# Substitutions in a minibinder against a DUF4142 domain-containing protein

The starting design was an 85-residue minibinder that laid its second and third helices against a helical face of a DUF4142 domain-containing protein from a Bryobacterales bacterium. All structures and binding outcomes here were predicted, and none was tested experimentally.

Target: MRSLWKLAPAMLCAAALLAADTDSQASLKDMAQKLITESRATREMAMQIAEQLRKSADTAAVRDQIPVLEQHAASIRQLINELESKGTTLTSRQRQQLETARKVAEILNVFIETKKQMLASVTSPRERDTVRYQAIGVAQRAEIIEKTISKLGL

Starting design: MTARERAKEVVRDLRRGYDDGRVSFFQALDSLPDKLLNAGVSVKAIIAIQTAVFNYFFVRNADSEDKDDELVEIIESLLKADEDA

A model of the two together, with the target as the first chain:
């Protein structure tokens, strides 16, 4: 019985460390899943915008969707930042994959912001088609992020 | 070599590809942001450059190579401002 009292504090500390490590890993998995979900939603919305631009000269409806697309992109960047910040247990390979996703998310933001500015000046079918290809560029980058995060093995 | 010098090379290489018919305008606009980011250009400057390239092709009625020199000058000014920041 004497060693149980001295071992009990050490065992509780070890269990607390293991529980904290397990909770941290589950939190990373949850963040990765949210990031996959946000990236997929971004891709789908960008493809819907591209289809609207193909079918219609009405750019006002597309312009009204841009703030929502910006919110998705901001969420993607925030989740990547959280994964990097809280991912102290990530391997070198996983950190390199996150850095790749971060760079792609920065480029995704460029495509959203330039499309927003281009929509303000669009007057012709050719201009709309160019903005449509910018929306496809958003979707392609969102898909890359989704696939990159899916392969982290979290 | 500085980020500005690398970025000027990126722009010139894409322009050459476009002029030679090896790169479409859409391909150039799609690849330019990635290449500028890798050269070390800030996201803010990349947005300004991308917008300038679009405006010169579609909003402005560019009809001569003198107009192309104006675009190059604008891009170089944006790259210098980014370097100085």
């Amino acid at each position: 019985m004497r060693s149980l009292w001295k071992l009990a504090p050490a065992m509780l500390c070890a269990a607390a460390l293991l529980a904290a490590d397990t909770d941290s890993q589950a939190s990373l998995k949850d963040m990765a899943q949210k990031l996959i979900t946000e990236s997929r939603a971004t891709r789908e919305m960008a493809m819907q915008i591209a289809e609207q631009l193909r079918k219609s000269a009405d750019t006002a409806a597309v312009r009204d969707q841009i703030p929502v697309l910006e919110q998705h992109a901001a969420s993607i960047r925030q989740l990547i930042n959280e994964l990097e910040s809280k991912g102290t247990t990530l391997t070198s390979r996983q950190r390199q994959q996150l850095e790749t996703a971060r760079k792609v998310a920065e480029i995704l933001n460029v495509f959203i912001e330039t499309k927003k500015q281009m929509l303000a000046s669009v007057t012709s079918p050719r201009e709309r088609d160019t903005v449509r290809y910018q929306a496809i560029g958003v979707a392609q980058r969102a898909e890359i992020i989704e696939k990159t995060i899916s392969k982290l093995g979290l | 070599m500085t980020a500005r010098e690398r970025a000027k090379e990126v722009v010139r290489d894409l322009r050459r590809g476009y002029d030679d018919g090896r790169v479409s305008f859409f391909q150039a606009l799609d690849s330019l942001p990635d290449k500028l980011l890798n050269a070390g250009v800030s996201v803010k400057a990349i947005i300004a450059i991308q917008t300038a390239v679009f405006n010169y092709f579609f909003v402005r009625n560019a009809d001569s190579e003198d107009k192309d020199d104006e675009l190059v000058e604008i891009i170089e000014s944006l790259l210098k401002a980014d370097e100085d920041a």

Binder helix 2 met target I107, F111 and Y133 through nonpolar side chains and formed salt bridges with R141. Helix 3 ran along the target from E106 past V110 and T114 to M118 and E127. Below, substituted positions belong to the binder, and the residues they contact belong to the target.

## L29→Y

L29, in helix 2, only grazed F111, T130 and Q134. The tyrosine candidate was a far poorer predicted binder and could not be placed reliably on the target. The larger, hydroxyl-bearing ring may not have fitted the space that leucine occupied.

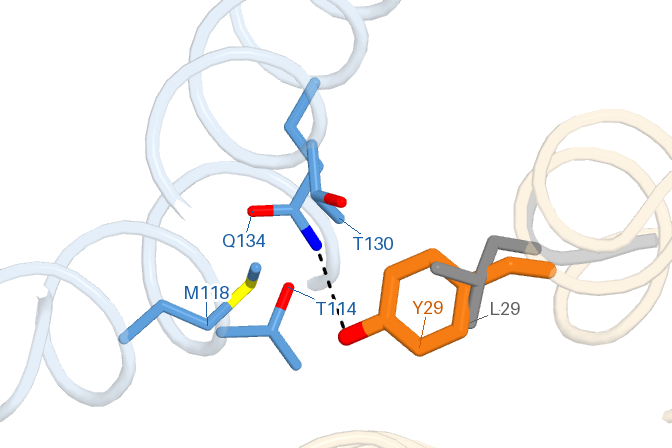
L29→Y near target T114, M118, T130 and Q134, with the old side chain gray, the new one orange and target residues blue. Each close-up shows one of several predicted models, with close polar atoms joined by dashes; some don't hold up in repeat predictions, and the text doesn't count them.

## F26→M and I46→E

F26 in helix 2 lay against T130 and Y133, and I46 in helix 3 against V110. The calculation strongly disfavored the pair, leaving the binding mode uncertain. Burying a carboxylate beside valine would be costly, but neither substitution was tested alone.

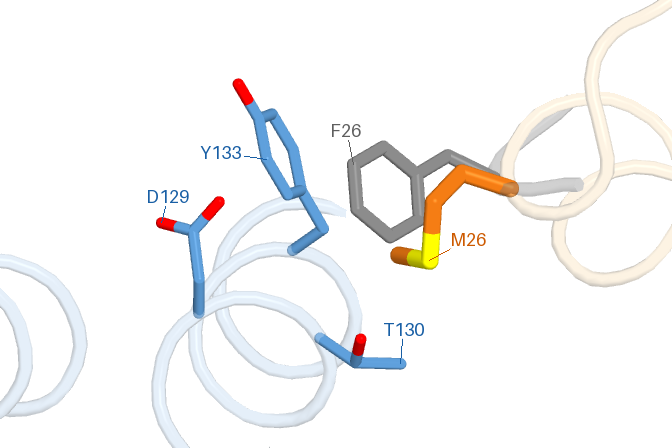
F26→M, overlaid on the earlier design's pose, with target D129, T130 and Y133.

## L37→N

L37, in helix 2, rested on K103 and I107. With asparagine, predicted affinity was much lower and no dependable pose emerged. A short polar amide probably could not replace leucine's hydrophobic cover of I107.

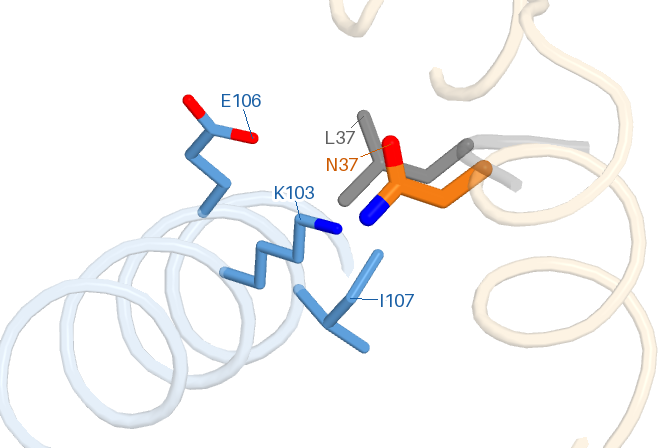
L37→N with target K103, E106 and I107.

## V23→E and F58→V

V23 in helix 2 made no lasting target contact, while F58 in helix 3 touched E127 and T130. This candidate outperformed the starting design in silico, and both substitutions were carried forward.

V58 kept those contacts and added R126, whereas E23 only brushed Y133. Binder R22 gained a salt bridge to D129, though close to the similarly charged R132. Binder F26 also reached D129, and binder T51 lost its packing against Q117. Removing the bulky ring may have let this end settle differently, but the substitutions' contributions could not be separated.

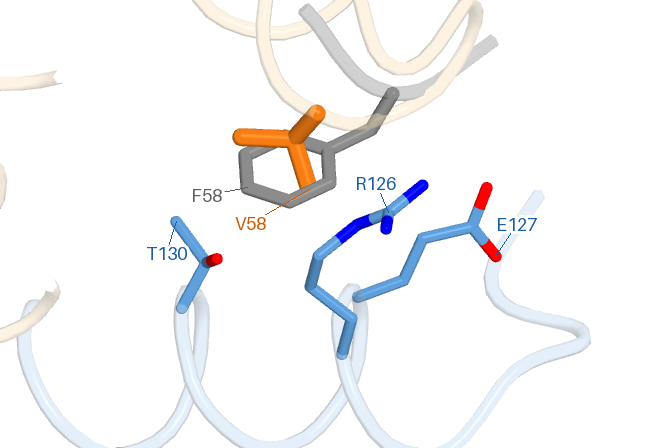
F58→V with target R126, E127 and T130.

## F54→Y

F54, in helix 3, contacted M118, E127 and T130. The modelled interface improved with tyrosine, which was retained. Its partners were unchanged, so the contacts did not explain the gain. Possibly the hydroxyl suited the partly polar surroundings while the ring preserved the packing.

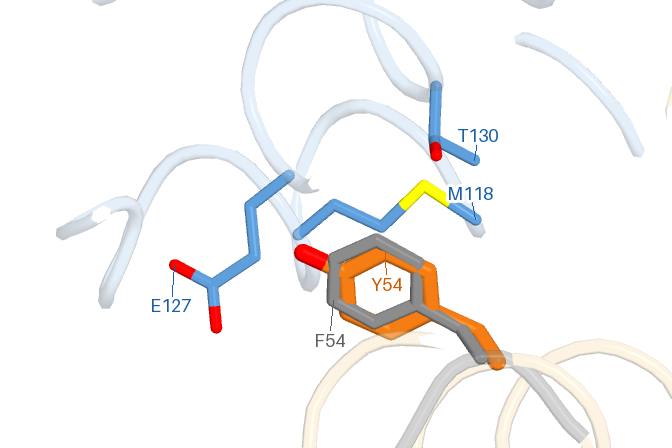
F54→Y with target M118, E127 and T130.

## D34→E

D34, in helix 2, touched I107 and formed a salt bridge with R141. The glutamate candidate was level with the best design so far in the calculation and was not kept. E34 still touched I107, but the salt bridge disappeared, as did binder P33's contact with I107. That ion pair therefore seemed dispensable.

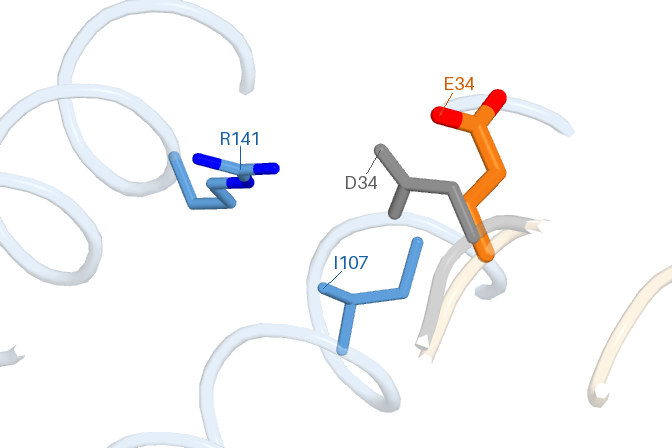
D34→E with target I107 and R141.

## T51→M

T51, in helix 3, hydrogen-bonded to Q117. Methionine gave a better predicted binder, which became the best design so far. M51 gave up the hydrogen bond and lay across T114, Q117 and M118. Its long, flexible side chain probably buried enough surface to outweigh the lost polar interaction.

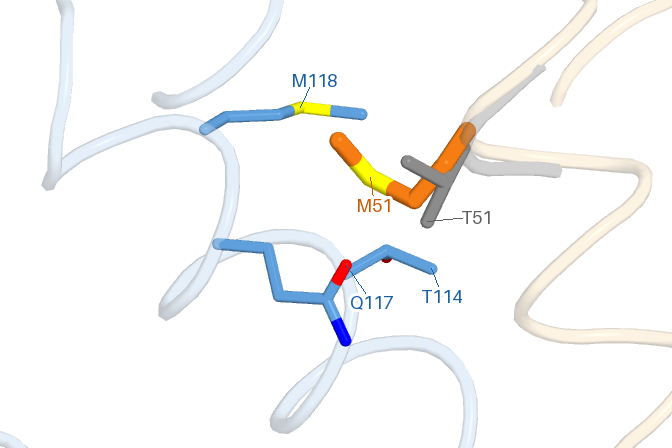
T51→M with target T114, Q117 and M118.

## F26→L

F26 now contacted D129, T130 and Y133. Leucine left predicted affinity about the same and was not adopted. L26 held T130 and Y133 but not D129; in binder helix 3, I47 gained T114 and V58 lost T130. An aliphatic side chain apparently served as well as a ring here.

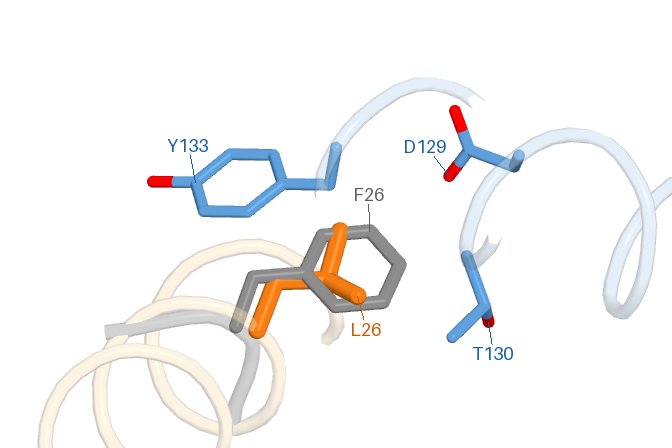
F26→L with target D129, T130 and Y133.

## Q50→R and D63→T

Q50 in helix 3 leaned on T114, and the loop residue D63 had no consistent target partner. The calculation neither favored nor disfavored the pair, so both were dropped.

R50 contacted F111 and T114 and hydrogen-bonded to T114 and Q134. Binder I47 reached T114, while T63 remained uninvolved. The cost of partly burying arginine's charge may have offset its new bonds.

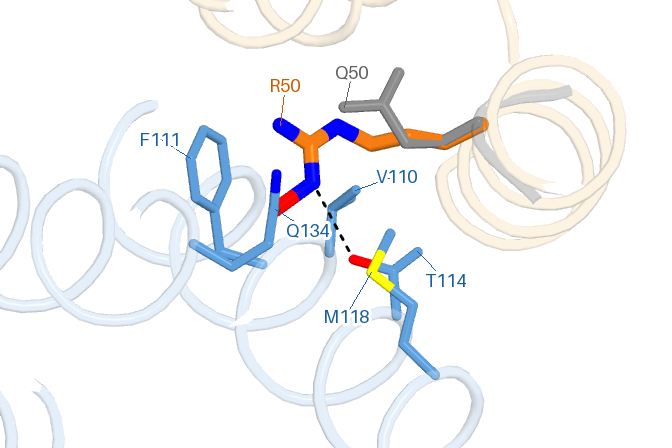
Q50→R with target V110, F111, T114, M118 and Q134.

## Q50→L and M51→T

In helix 3, Q50 touched T114, and M51 spanned T114, Q117 and M118. The modelled interface deteriorated sharply when both were replaced.

L50 still met T114, now joined by binder I47, while T51 returned to its hydrogen bond with Q117. Losing methionine's packing probably contributed, given its earlier benefit, but leucine may also have been costly.

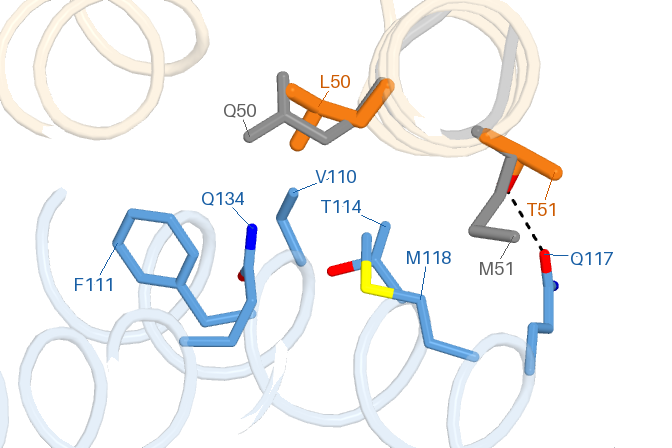
Q50→L and M51→T with target V110, F111, T114, Q117, M118 and Q134.

## D30→N

D30, in helix 2, lay against F111 and engaged R141 through a salt bridge and a backbone hydrogen bond. The asparagine candidate performed comparably in silico and was set aside. N30 lost F111 and the salt bridge, kept the backbone bond, and hydrogen-bonded to Q140 and R141. Neutral polar interactions seemed able to replace the charge.

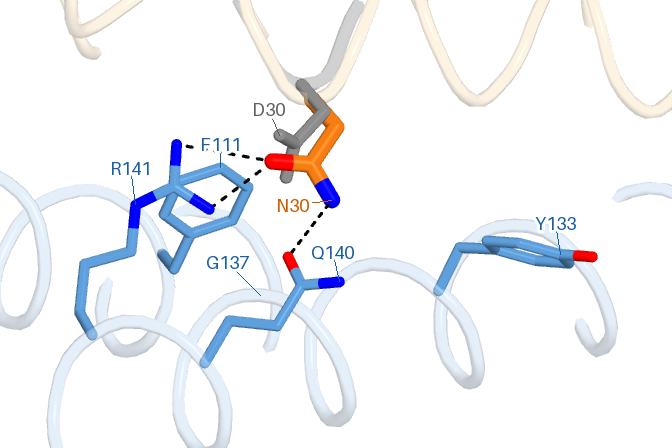
D30→N with target F111, Y133, G137, Q140 and R141.

## R22→F and D30→N

In helix 2, R22 paired with D129 near R132, and D30 engaged F111 and R141. Predicted affinity hardly moved, and neither substitution was kept. F22 rested against R126, while N30 again bonded to Q140 and R141. Since D30→N alone was neutral, R22's salt bridge seemed to offer little net benefit, perhaps because of repulsion from R132.

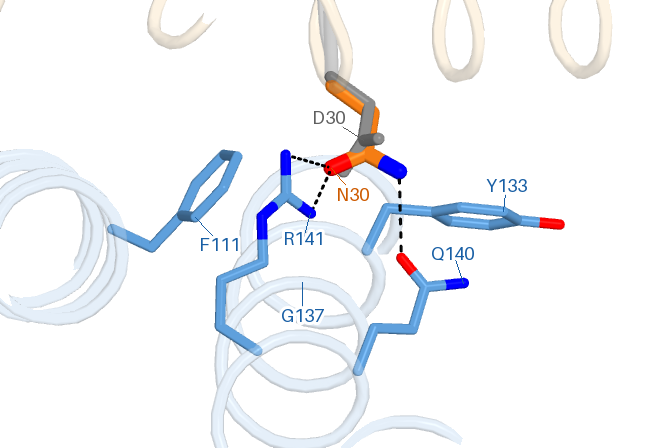
D30→N with target F111, Y133, G137, Q140 and R141.

## D30→Q

The aspartate contacting F111 and R141 was next replaced by a longer amide. The resulting candidate was a similar predicted binder and was not retained. Q30 kept the F111 contact and the backbone bond to R141, and hydrogen-bonded to the backbone of Y133. Binder E23 also bonded to Y133. These interactions may have compensated for the missing salt bridge.

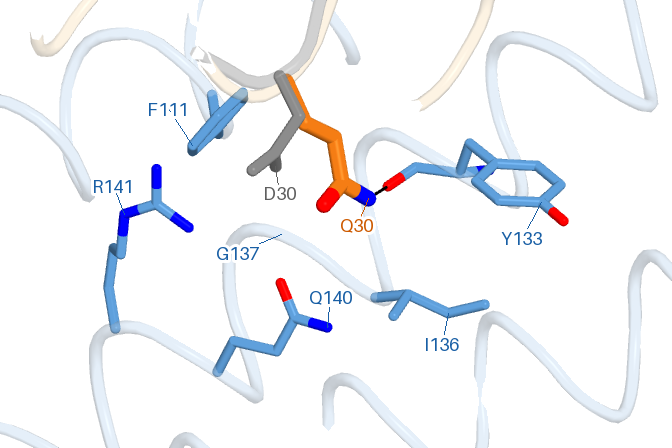
D30→Q with target F111, Y133, I136, G137, Q140 and R141.

## F26→L and V53→I

F26 covered D129, T130 and Y133, whereas V53 in helix 3 made no regular target contact. The modelled interface was of much the same quality, so the best design so far stood. L26 again lost D129, and binder V58 lost T130. I53 did not engage the target, which probably explained why its extra bulk mattered little.

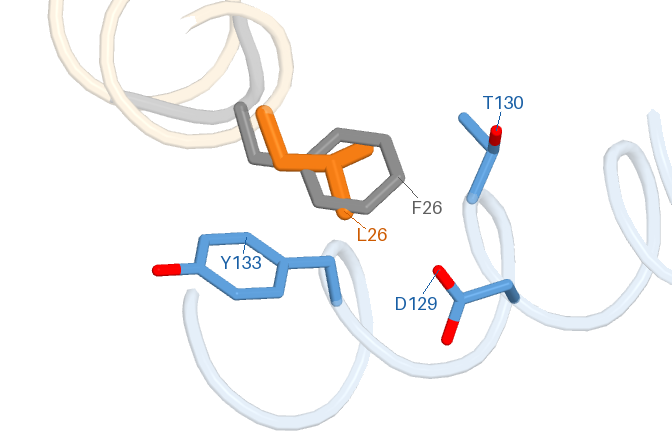
F26→L with target D129, T130 and Y133.

## Y54→V

Y54 bridged M118, E127 and T130. The valine candidate underperformed in silico and was discarded. V54 reached only M118, suggesting that it was too short to span a patch that both phenylalanine and tyrosine had covered.

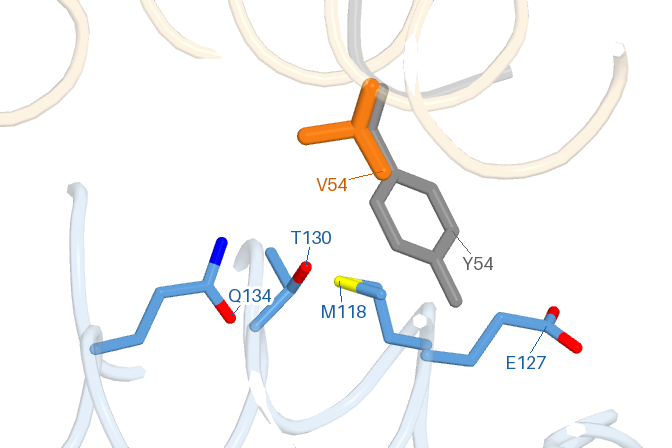
Y54→V with target M118, E127, T130 and Q134.

## D34→E with M51 present

D34, still touching I107 and paired with R141, was replaced again, this time in the design carrying M51. Predicted affinity was essentially unchanged, and aspartate stayed. E34 retained only the I107 contact, again suggesting that this salt bridge contributed little.

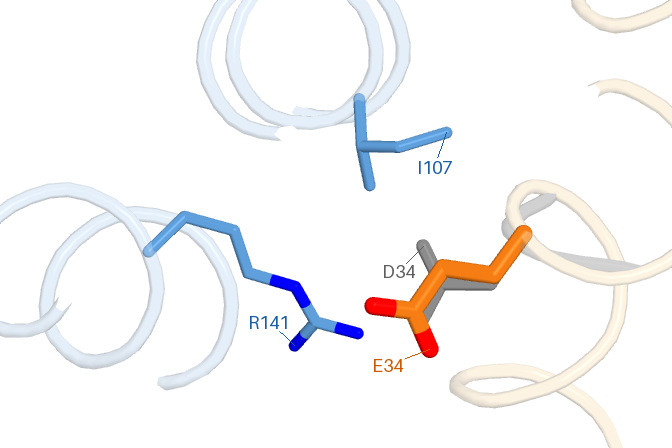
D34→E with target I107 and R141.

## F26→L and Q50→M

F26 contacted D129, T130 and Y133, and Q50 contacted T114. The calculation showed no clear preference for this candidate, which was not carried forward. L26 kept T130 and Y133, and M50 kept T114. With F26→L neutral alone, position 50 appeared to tolerate a flexible nonpolar side chain.

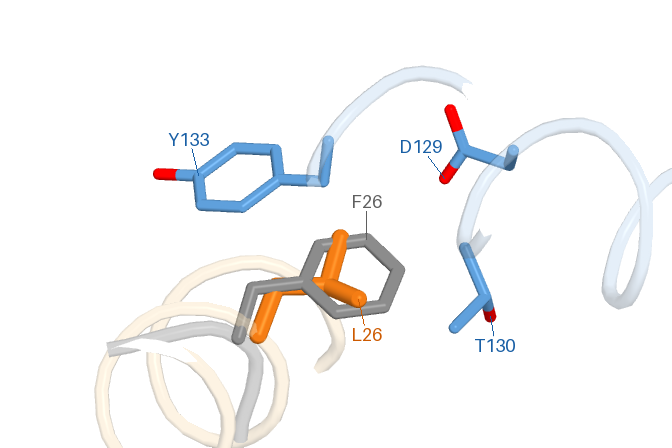
F26→L with target D129, T130 and Y133.

## The final design

The best design overall combined V23→E, T51→M, F54→Y and F58→V. It was a far better predicted binder than the starting design, with a confidently modelled interface. Although never substituted, binder Y18 and N61 now hydrogen-bonded to target R126, and binder V59 touched E127.

Final design: MTARERAKEVVRDLRRGYDDGRESFFQALDSLPDKLLNAGVSVKAIIAIQMAVYNYFVVRNADSEDKDDELVEIIESLLKADEDA

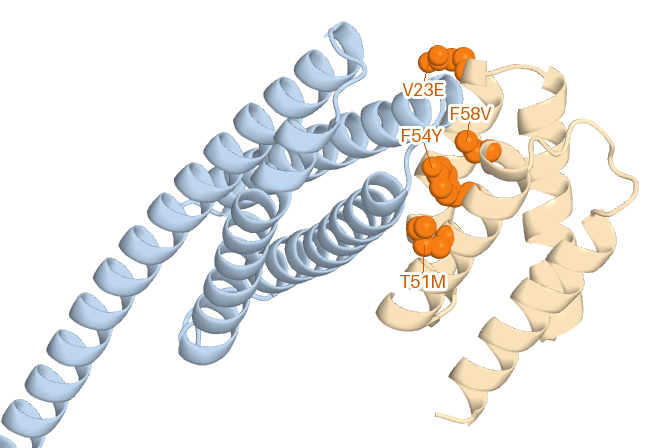
The final complex, with the target pale blue, the binder pale orange and side chains differing from the start as orange spheres.

## What the predictions favor against this target

The predictions favored hydrophobic cover of target I107, V110 and F111, supplied by binder P33, L37, I46 and I47. Further along helix 3, they favored a long nonpolar side chain at 51, across target T114, Q117 and M118, and an aromatic one at 54, preferably tyrosine, reaching target M118, E127 and T130. Valine at 58 was favored together with glutamate at 23.

Other binder positions were permissive in the calculation. Position 26 accepted phenylalanine or leucine against target T130 and Y133, position 30 accepted an acid or an amide, and position 50 accepted glutamine, arginine or methionine. No individual salt bridge appeared essential, and extra hydrogen bonds did not guarantee higher predicted affinity.

The predictions argued against tyrosine at 29, a small polar residue at 37 and a short side chain at 54. They also strongly disfavored M26 with E46, and L50 with T51, although the cost of each pair could not be assigned to one member.